# Mutating a minibinder against RNA 2',3'-cyclic phosphodiesterase

The target is RNA 2',3'-cyclic phosphodiesterase from Planctomycetota.

Target sequence: MKSKVRTFIAVEVDEGVRSRASKLIKQLRQSGADVTWVAPENMHLTIKFLGDVDYRDVYHVCRAVEECVATVEPFTVEIRGVGAFPSLERPRVIWLGVDLGAAEMEALNERVESALSAIGFPREGRKFHAHLTLGRVRKSGRAVEHLVAMLREYQDVEFGPTTVDQLVIFSSELLPTGPVYEPMGHAELRG

Starting binder: SQFSPEVQEELRERAREAQEEGLSPDRTLPFLMAMYMEDAADTPAAKEDVTAPELAAWLEEWRRQ

Co-folded model of the target and the binder:
């Protein structure tokens, strides 16, 4: 029996974004590159990844997040452009960027970081970069060159808006068939 | 607590790639987290349950070189 729960906090994306991102993935699969693609139902914008959390602490995490975002005004983000870490020329993580709303996402991350730090969850690092992960390249190979050529065509493509009016605290379980996310709490942005 | 030799070699490869590609220091940790923390089922780091503080500490040490 596990006493710990892999936990992360995220914004769910609107169905339109999910649909357009899924269509892009379908095209990118034609490259033949060895990529683990994110299932449409698992697409999200991560605010903070906590890792393993003692499940007796999950309630406190949910409450801290709820309290710290309650006074934040809801906002809209626009999902735009395909990027990759570390670069489009050497893609290891393929992602969609956030154009409008990126600063608000950064502020939201800082609020959550501060609230969770106050109850013992260390800060993640230096700078938050809002993005929607599409997939992770498993192995290098010649097919990656085909993938790179395709990615360049989508650098300026719009994927649509998403309303940020709540955060979800998710559990994550990694199965042989992929991750399964379950909501453990919701934190509304009420303004 | 300590990363296995396999995980350390993988992290070194990714950190070197980030440096070679000119990824800023403040974006390198997000890159490693996206690689290894958010559902990277098929990597040694995911199987070792790498944490954000461990990754950040490792990256700081690597940068000193």
């Amino acid at each position: 029996m596990k006493s710990k729960v892999r936990t992360f906090i995220a914004v769910e994306v609107d169905e339109g974004v999910r649909s357009r991102a899924s269509k892009l993935i379908k095209q990118l699969r034609q490259s033949g590159a060895d990529v683990t693609w994110v299932a449409p139902e698992n697409m999200h914008l991560t605010i903070k990844f906590l890792g393993d959390v003692d499940y007796r602490d999950v309630y406190h995490v949910c409450r801290a997040v709820e309290e710290c975002v309650a006074t934040v005004e809801p906002f809209t983000v626009e999902i735009r452009g395909v990027g990759a870490f570390p670069s489009l020329e050497r893609p290891r993580v393929i992602w969609l960027g956030v154009d409008l709303g990126a600063a608000e996402m950064e502020a939201l991350n800082e609020r959550v970081e501060s609230a969770l730090s106050a109850i013992g969850f260390p800060r993640e690092g230096r700078k938050f970069h809002a993005h929607l992960t599409l997939g992770r390249v498993r192995k290098s190979g010649r097919a990656v060159e085909h993938l790179v050529a395709m990615l360049r065509e989508y650098q300026d493509v719009e994927f649509g808006p998403t309303t940020v009016d709540q955060l979800v605290i998710f559990s994550s379980e990694l199965l042989p068939t992929g991750p399964v996310y379950e909501p453990m709490g919701h934190a509304e942005l009420r303004g | 607590s300590q990363f296995s030799p396999e995980v350390q070699e993988e992290l070194r490869e990714r950190a070197r790639e980030a440096q070679e590609e000119g990824l800023s220091p403040d974006r390198t940790l997000p890159f490693l987290m996206a690689m290894y923390m958010e559902d990277a089922a098929d990597t040694p780091a995911a199987k070792e349950d790498v944490t954000a503080p461990e990754l950040a500490a490792w990256l700081e040490e690597w940068r000193r070189q």

All structures and outcomes here come from a prediction model, and no binding has been measured.

## P30T

Binder residue P30, in helix 2, only grazes the target's F85 and K127. Replacing it with threonine is predicted to be advantageous, and this variant becomes the baseline.

T30 packs against F85 and hydrogen-bonds to the target's R126, which binder residues D26 and M33 now also reach. The hydroxyl probably helps, as may removing a proline from a helix, despite the loss of the binder's E60 salt bridge to R126.

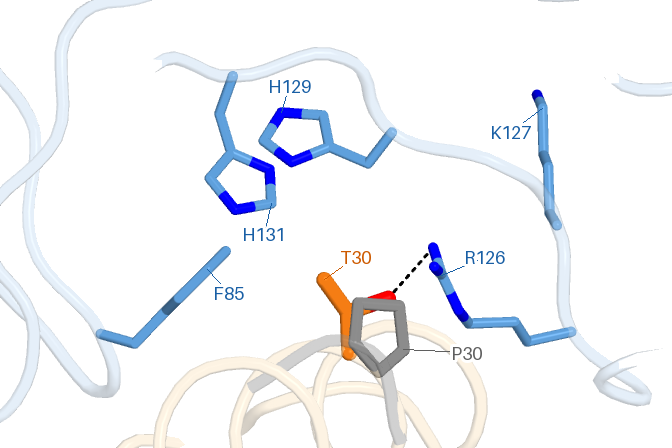
P30T near target F85, R126 and K127, with the old side chain gray, the new one orange and target residues blue. Each close-up shows one of several predicted models, with close polar atoms joined by dashes; the text counts only contacts that most of the models share.

## E17K/A40L/D49V

The binder's E17, in helix 1, packs on target R90 and forms a salt bridge with R92. In the loops, A40 brushes target R6, S172 and L174, while D49 pairs with R6 but lies against the like-charged D52.

The combination is predicted to be severely damaging, and no reliable pose emerges. Giving up both salt bridges and placing a lysine beside arginines are plausible causes, though the mutations cannot be judged separately.

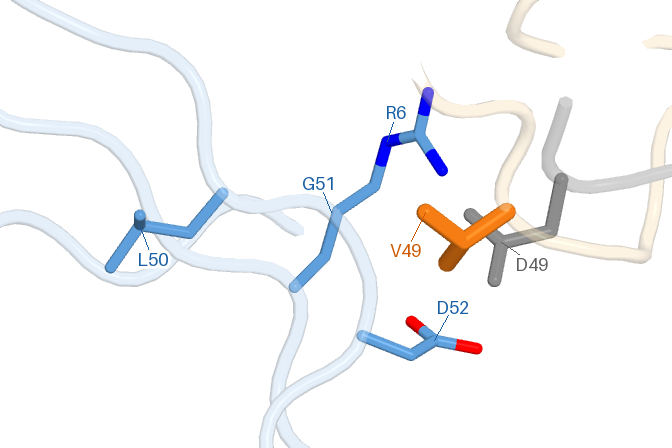
D49V near target R6 and D52, overlaid on the baseline pose.

## F31Q/P53V

Binder F31, in helix 2, rests on target F85, P86, R92 and V93, and P53, in helix 4, rests on P122. This pair of mutations is also predicted to be highly damaging.

The model cannot place the variant with confidence. Polar glutamine seems a poor substitute for an aromatic ring on a largely nonpolar patch, but P53V may contribute too.

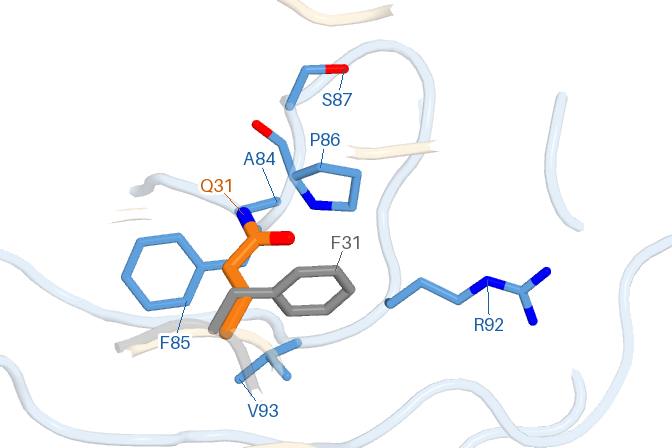
F31Q near target F85, P86, R92 and V93, overlaid on the baseline pose.

## L29G/A40G

Binder L29, in helix 2, packs against target R126, while A40 lies lightly against R6, S172 and L174. Changing both to glycine is predicted to be damaging, though less so than the previous two variants.

G29 hardly reaches R126, G40 only skims L174, and the binder's D49 loses its salt bridge to R6. Reduced packing and a more flexible backbone could both be responsible.

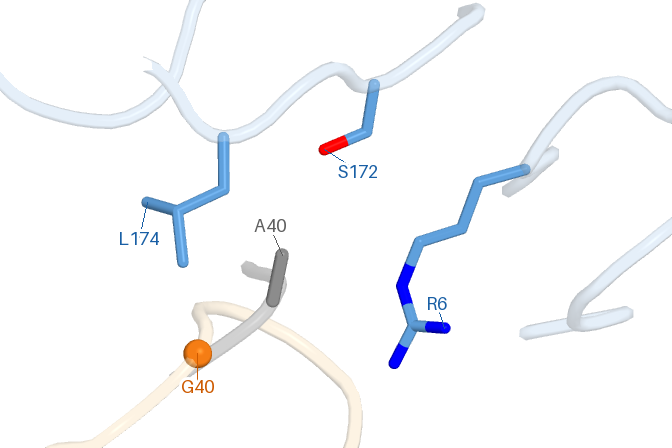
A40G beside target R6, S172 and L174.

## E21R/A41L

The binder's E21, in helix 1, packs on target P86, S87 and R90, hydrogen-bonds to S87 and forms a salt bridge with R90, though the like-charged E89 is nearby. Loop residue A41 has only a glancing contact with target R136.

Together the mutations are predicted to be strongly damaging, leaving no dependable pose. Arginine at 21 would turn attraction to R90 into repulsion, a likelier cause than A41L, although neither is tested alone.

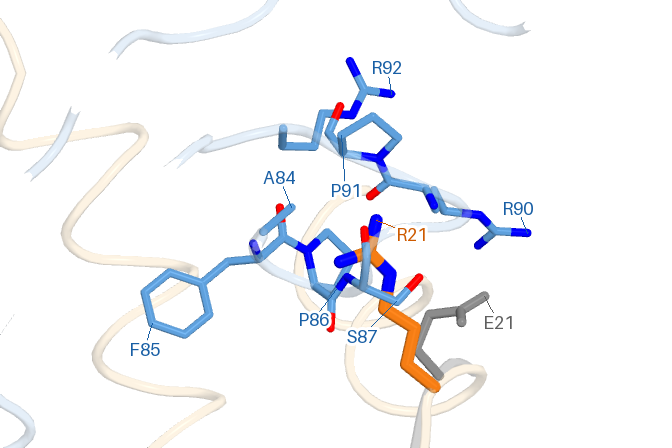
E21R near target P86, S87 and R90, overlaid on the baseline pose.

## L23F/Y36F

Binder L23, in the loop after helix 1, packs on target P86, and Y36, in helix 2, just reaches R6. The double substitution is predicted to be very damaging.

F23 contacts both F85 and P86, but F36 makes no lasting contact, and the binder's E21 loses its packing and salt bridge with R90. The larger ring at 23 may gain its contact by displacing this useful neighbor.

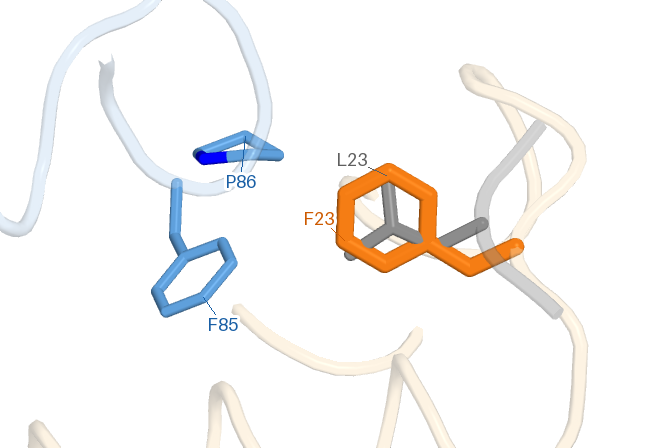
L23F beside target F85 and P86.

## A52P

Binder A52, in helix 4, packs against the target's E124. A proline here is predicted to be severely damaging, and the binder's placement becomes uncertain.

Proline restricts the backbone and has no amide hydrogen. Directly before the binder's P53, it may distort the segment that meets target P122 and E124.

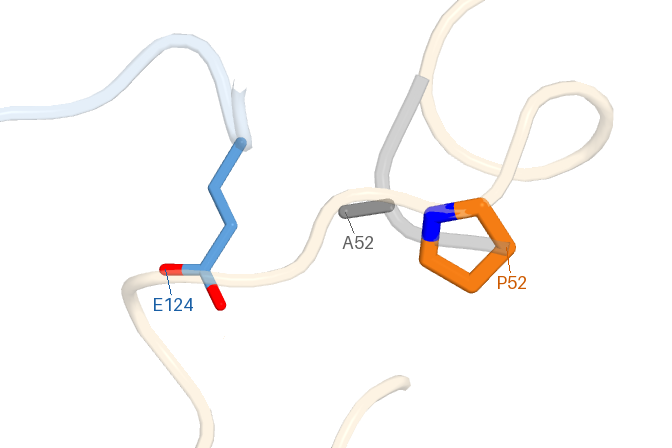
A52P near target E124, overlaid on the baseline pose.

## E17S/E21Q

These helix 1 glutamates form salt bridges, binder E17 with target R92 and binder E21 with R90. E21 also hydrogen-bonds to S87. Neutralizing both is predicted to be highly damaging.

No convincing pose remains. Glutamine keeps roughly the size of glutamate and can still hydrogen-bond, which suggests that negative charge matters at one or both positions.

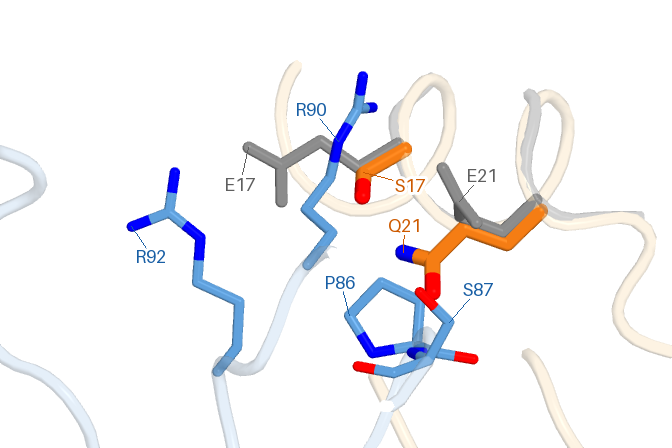
E17S/E21Q near target P86, S87, R90 and R92, overlaid on the baseline pose.

## D39L/A40N

In the baseline, binder D39 at the end of helix 2 forms a salt bridge with target R136 and both packs on and hydrogen-bonds to Y181. Its neighbor A40 grazes R6, S172 and L174. The variant is predicted to be strongly damaging.

The binder shifts, with L39 against target R92, V93 and R136 and N40 making a backbone hydrogen bond to R6. The salt bridges from binder E17 to R92 and E20 to R90 disappear, and the new contacts apparently do not compensate.

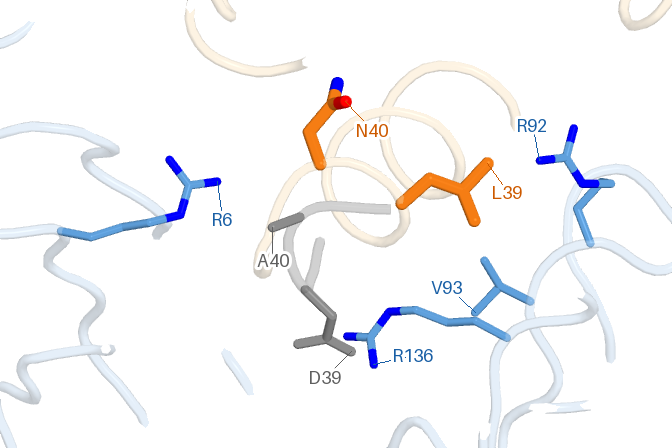
D39L/A40N near target R6, R92, V93 and R136, with the old binder overlaid on the new pose.

## D39L

Here binder D39, with its links to target R136 and Y181, changes while A40 stays. The single mutation is predicted to be severely damaging and yields no trustworthy pose.

A40N is therefore not needed for a large loss. Leucine can replace neither the salt bridge nor the side-chain hydrogen bond, and this baseline appears to depend on them.

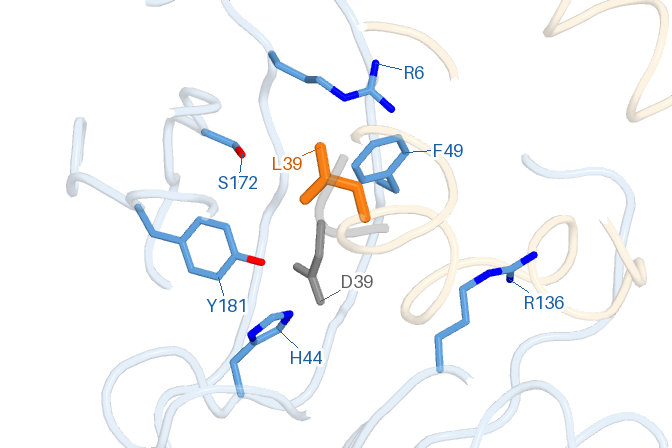
D39L with target R6, R136 and Y181 among the surrounding residues.

## R27L/M37L

Both binder residues lie in helix 2. R27 packs on target H129, while M37 packs on F49 and makes a backbone hydrogen bond to R6. The two leucines are predicted to be advantageous and join P30T in the baseline.

They make the same contacts as their predecessors, and binder A34 loses its packing on F85, so the contacts do not explain the gain. Removing a positive charge near a basic surface, or using less flexible side chains, might help.

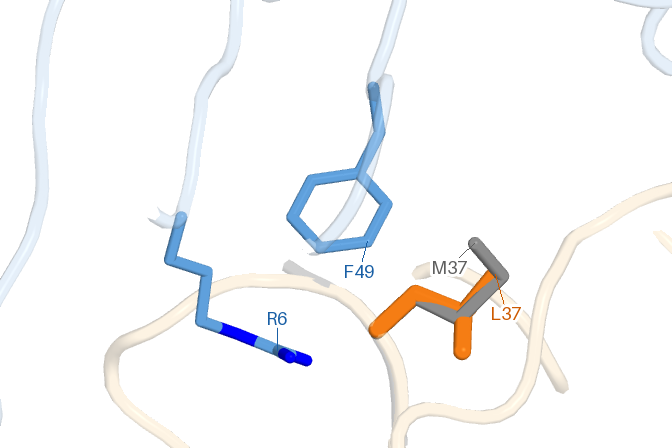
M37L beside target R6 and F49.

## A18G/A52P

Binder A18, in helix 1, lightly touches target P86, and A52 packs on E124. Mutating them together is predicted to be very damaging.

G18 only brushes F85 and P86, P52 has no stable contact, and the pose moves, breaking the hydrogen bond from binder E21 to S87. A52P was harmful alone in the earlier baseline and may account for this, though glycine could also loosen helix 1.

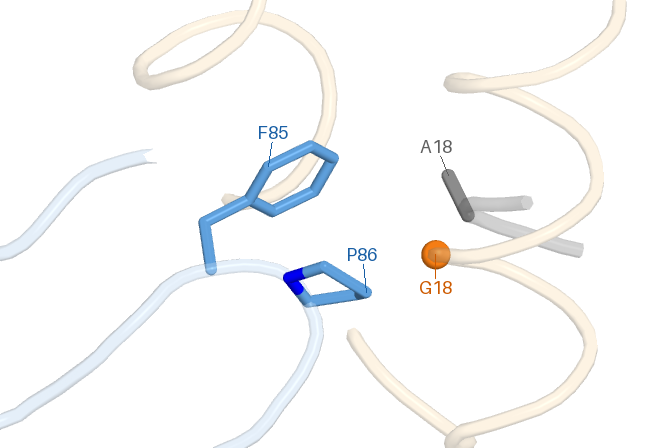
A18G beside target F85 and P86.

## D39L

In the current baseline, binder D39 packs on target Y181 without its earlier salt bridge or hydrogen bond. This time leucine is predicted to be tolerated, with essentially no change, and it is not carried forward.

L39 packs on R136, while the binder's L37 loses its backbone hydrogen bond to R6. The aspartate probably costs less to remove now that its polar contacts are already gone.

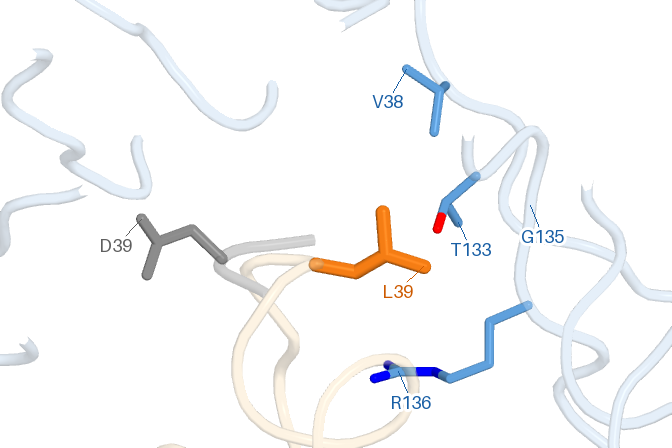
D39L near target T133, G135 and R136, with the old binder overlaid on the new pose.

## E21V/L23K

Binder E21 engages target P86, S87 and R90, and L23 also rests on P86. These substitutions are predicted to be highly damaging, with no well-defined pose.

Valine cannot keep the hydrogen bond to S87 or the salt bridge to R90, and lysine brings positive charge to a nonpolar contact. Either could unsettle this edge of the interface.

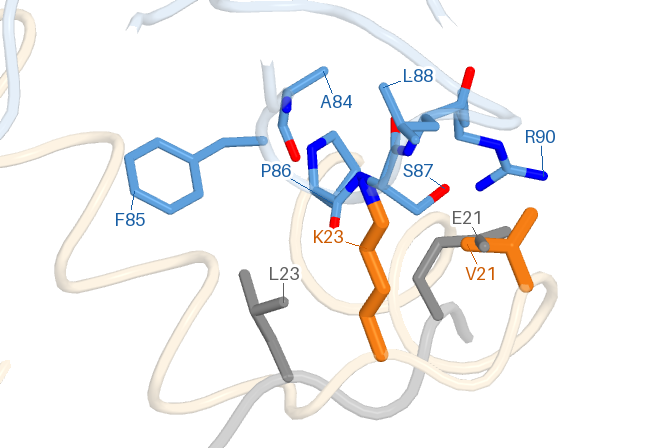
E21V/L23K near target F85, P86, S87 and R90, overlaid on the baseline pose.

## L23F/D39K

Binder L23 packs on target P86, and D39 on Y181. The pair is predicted to be strongly damaging.

F23 again reaches F85 and P86, while K39 finds no steady partner. Binder E21 loses its hydrogen bond to S87 and its packing on R90, and T30 loses its bond to R126. Both L23F variants disturb E21, which casts suspicion on the ring, although lysine near target R136 may be unfavorable too.

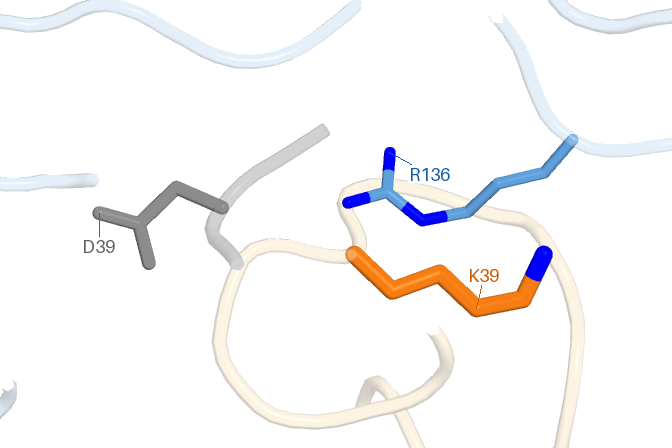
D39K near target R136, with the old binder overlaid on the new pose.

## F31L/P53L

Binder F31 covers target F85, P86, R92 and V93, and P53 sits on P122. Leucine at both positions is predicted to be severely damaging.

L31 keeps F85, P86 and V93 but loses R92, and L53 makes no consistent contact. Hydrophobicity alone seems insufficient: the ring at 31, the proline at 53 or both may be needed, since they have only been changed together.

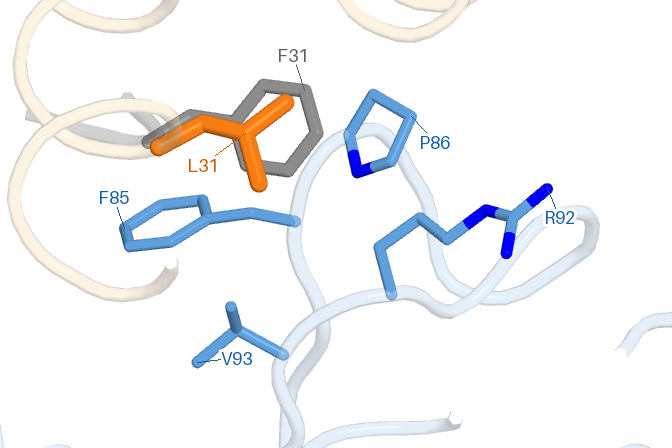
F31L beside target F85, P86, R92 and V93.

## E13D/R14V/D39L

In binder helix 1, E13 has no steady target contact, and R14 packs against the like-charged target R92. D39 packs on Y181. The triple mutation is predicted to be advantageous and becomes the baseline.

D13 grazes R92, V14 packs on F85 and R92, and L39 lies against T133, G135 and R136, with a backbone hydrogen bond to R136. Binder E10 gains a salt bridge to R136, and A18 packs on F85. Because D39L alone made little difference, the gain probably needs at least one helix 1 mutation. Relief of repulsion by R14V is plausible but is not isolated.

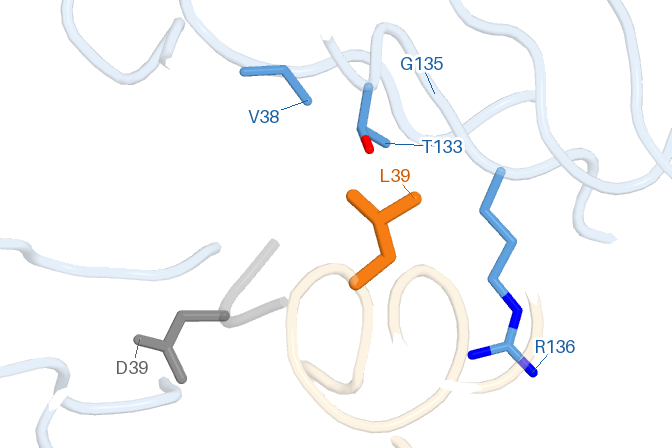
D39L near target V38, T133, G135 and R136, with the old binder overlaid on the new pose.

## The final design

The best design carries E13D/R14V/R27L/P30T/M37L/D39L. It is predicted to be far better than the starting binder, and its interface is modelled with confidence.

Final binder: SQFSPEVQEELRDVAREAQEEGLSPDLTLTFLMAMYLELAADTPAAKEDVTAPELAAWLEEWRRQ

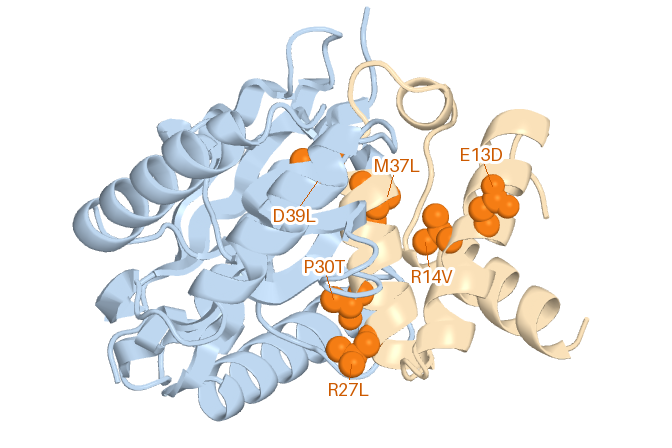
The final complex, with the target pale blue, the binder pale orange and the mutated side chains as orange spheres.

## What this target wants

The predictions favor acidic side chains on helix 1 facing the target's arginines. Binder E17 pairs with R92, E20 and E21 with R90, and E10 with R136, while E21 also hydrogen-bonds to S87. Every variant that changes E17 or E21 fares much worse, though each carries other mutations.

Around target F85 and P86, the models favor closely fitted nonpolar residues: binder V14, A18, L23 and the aromatic F31. Along helix 2, they favor threonine at 30 to hydrogen-bond with R126, and leucines at 27, 29 and 37 against target H129, R126 and F49, respectively. Position 39 depends on context. Aspartate is preferred while it makes polar contacts with R136 and Y181, and leucine becomes acceptable once those are absent. In helix 4, A52 and P53 are worth keeping against target E124 and P122.

The predictions argue against proline at 52, the one substitution besides D39L that does harm on its own. Less directly, they discourage positive charge at 17, 21, 23 or 39, a bulky ring at 23, and glycine in the contacting helices.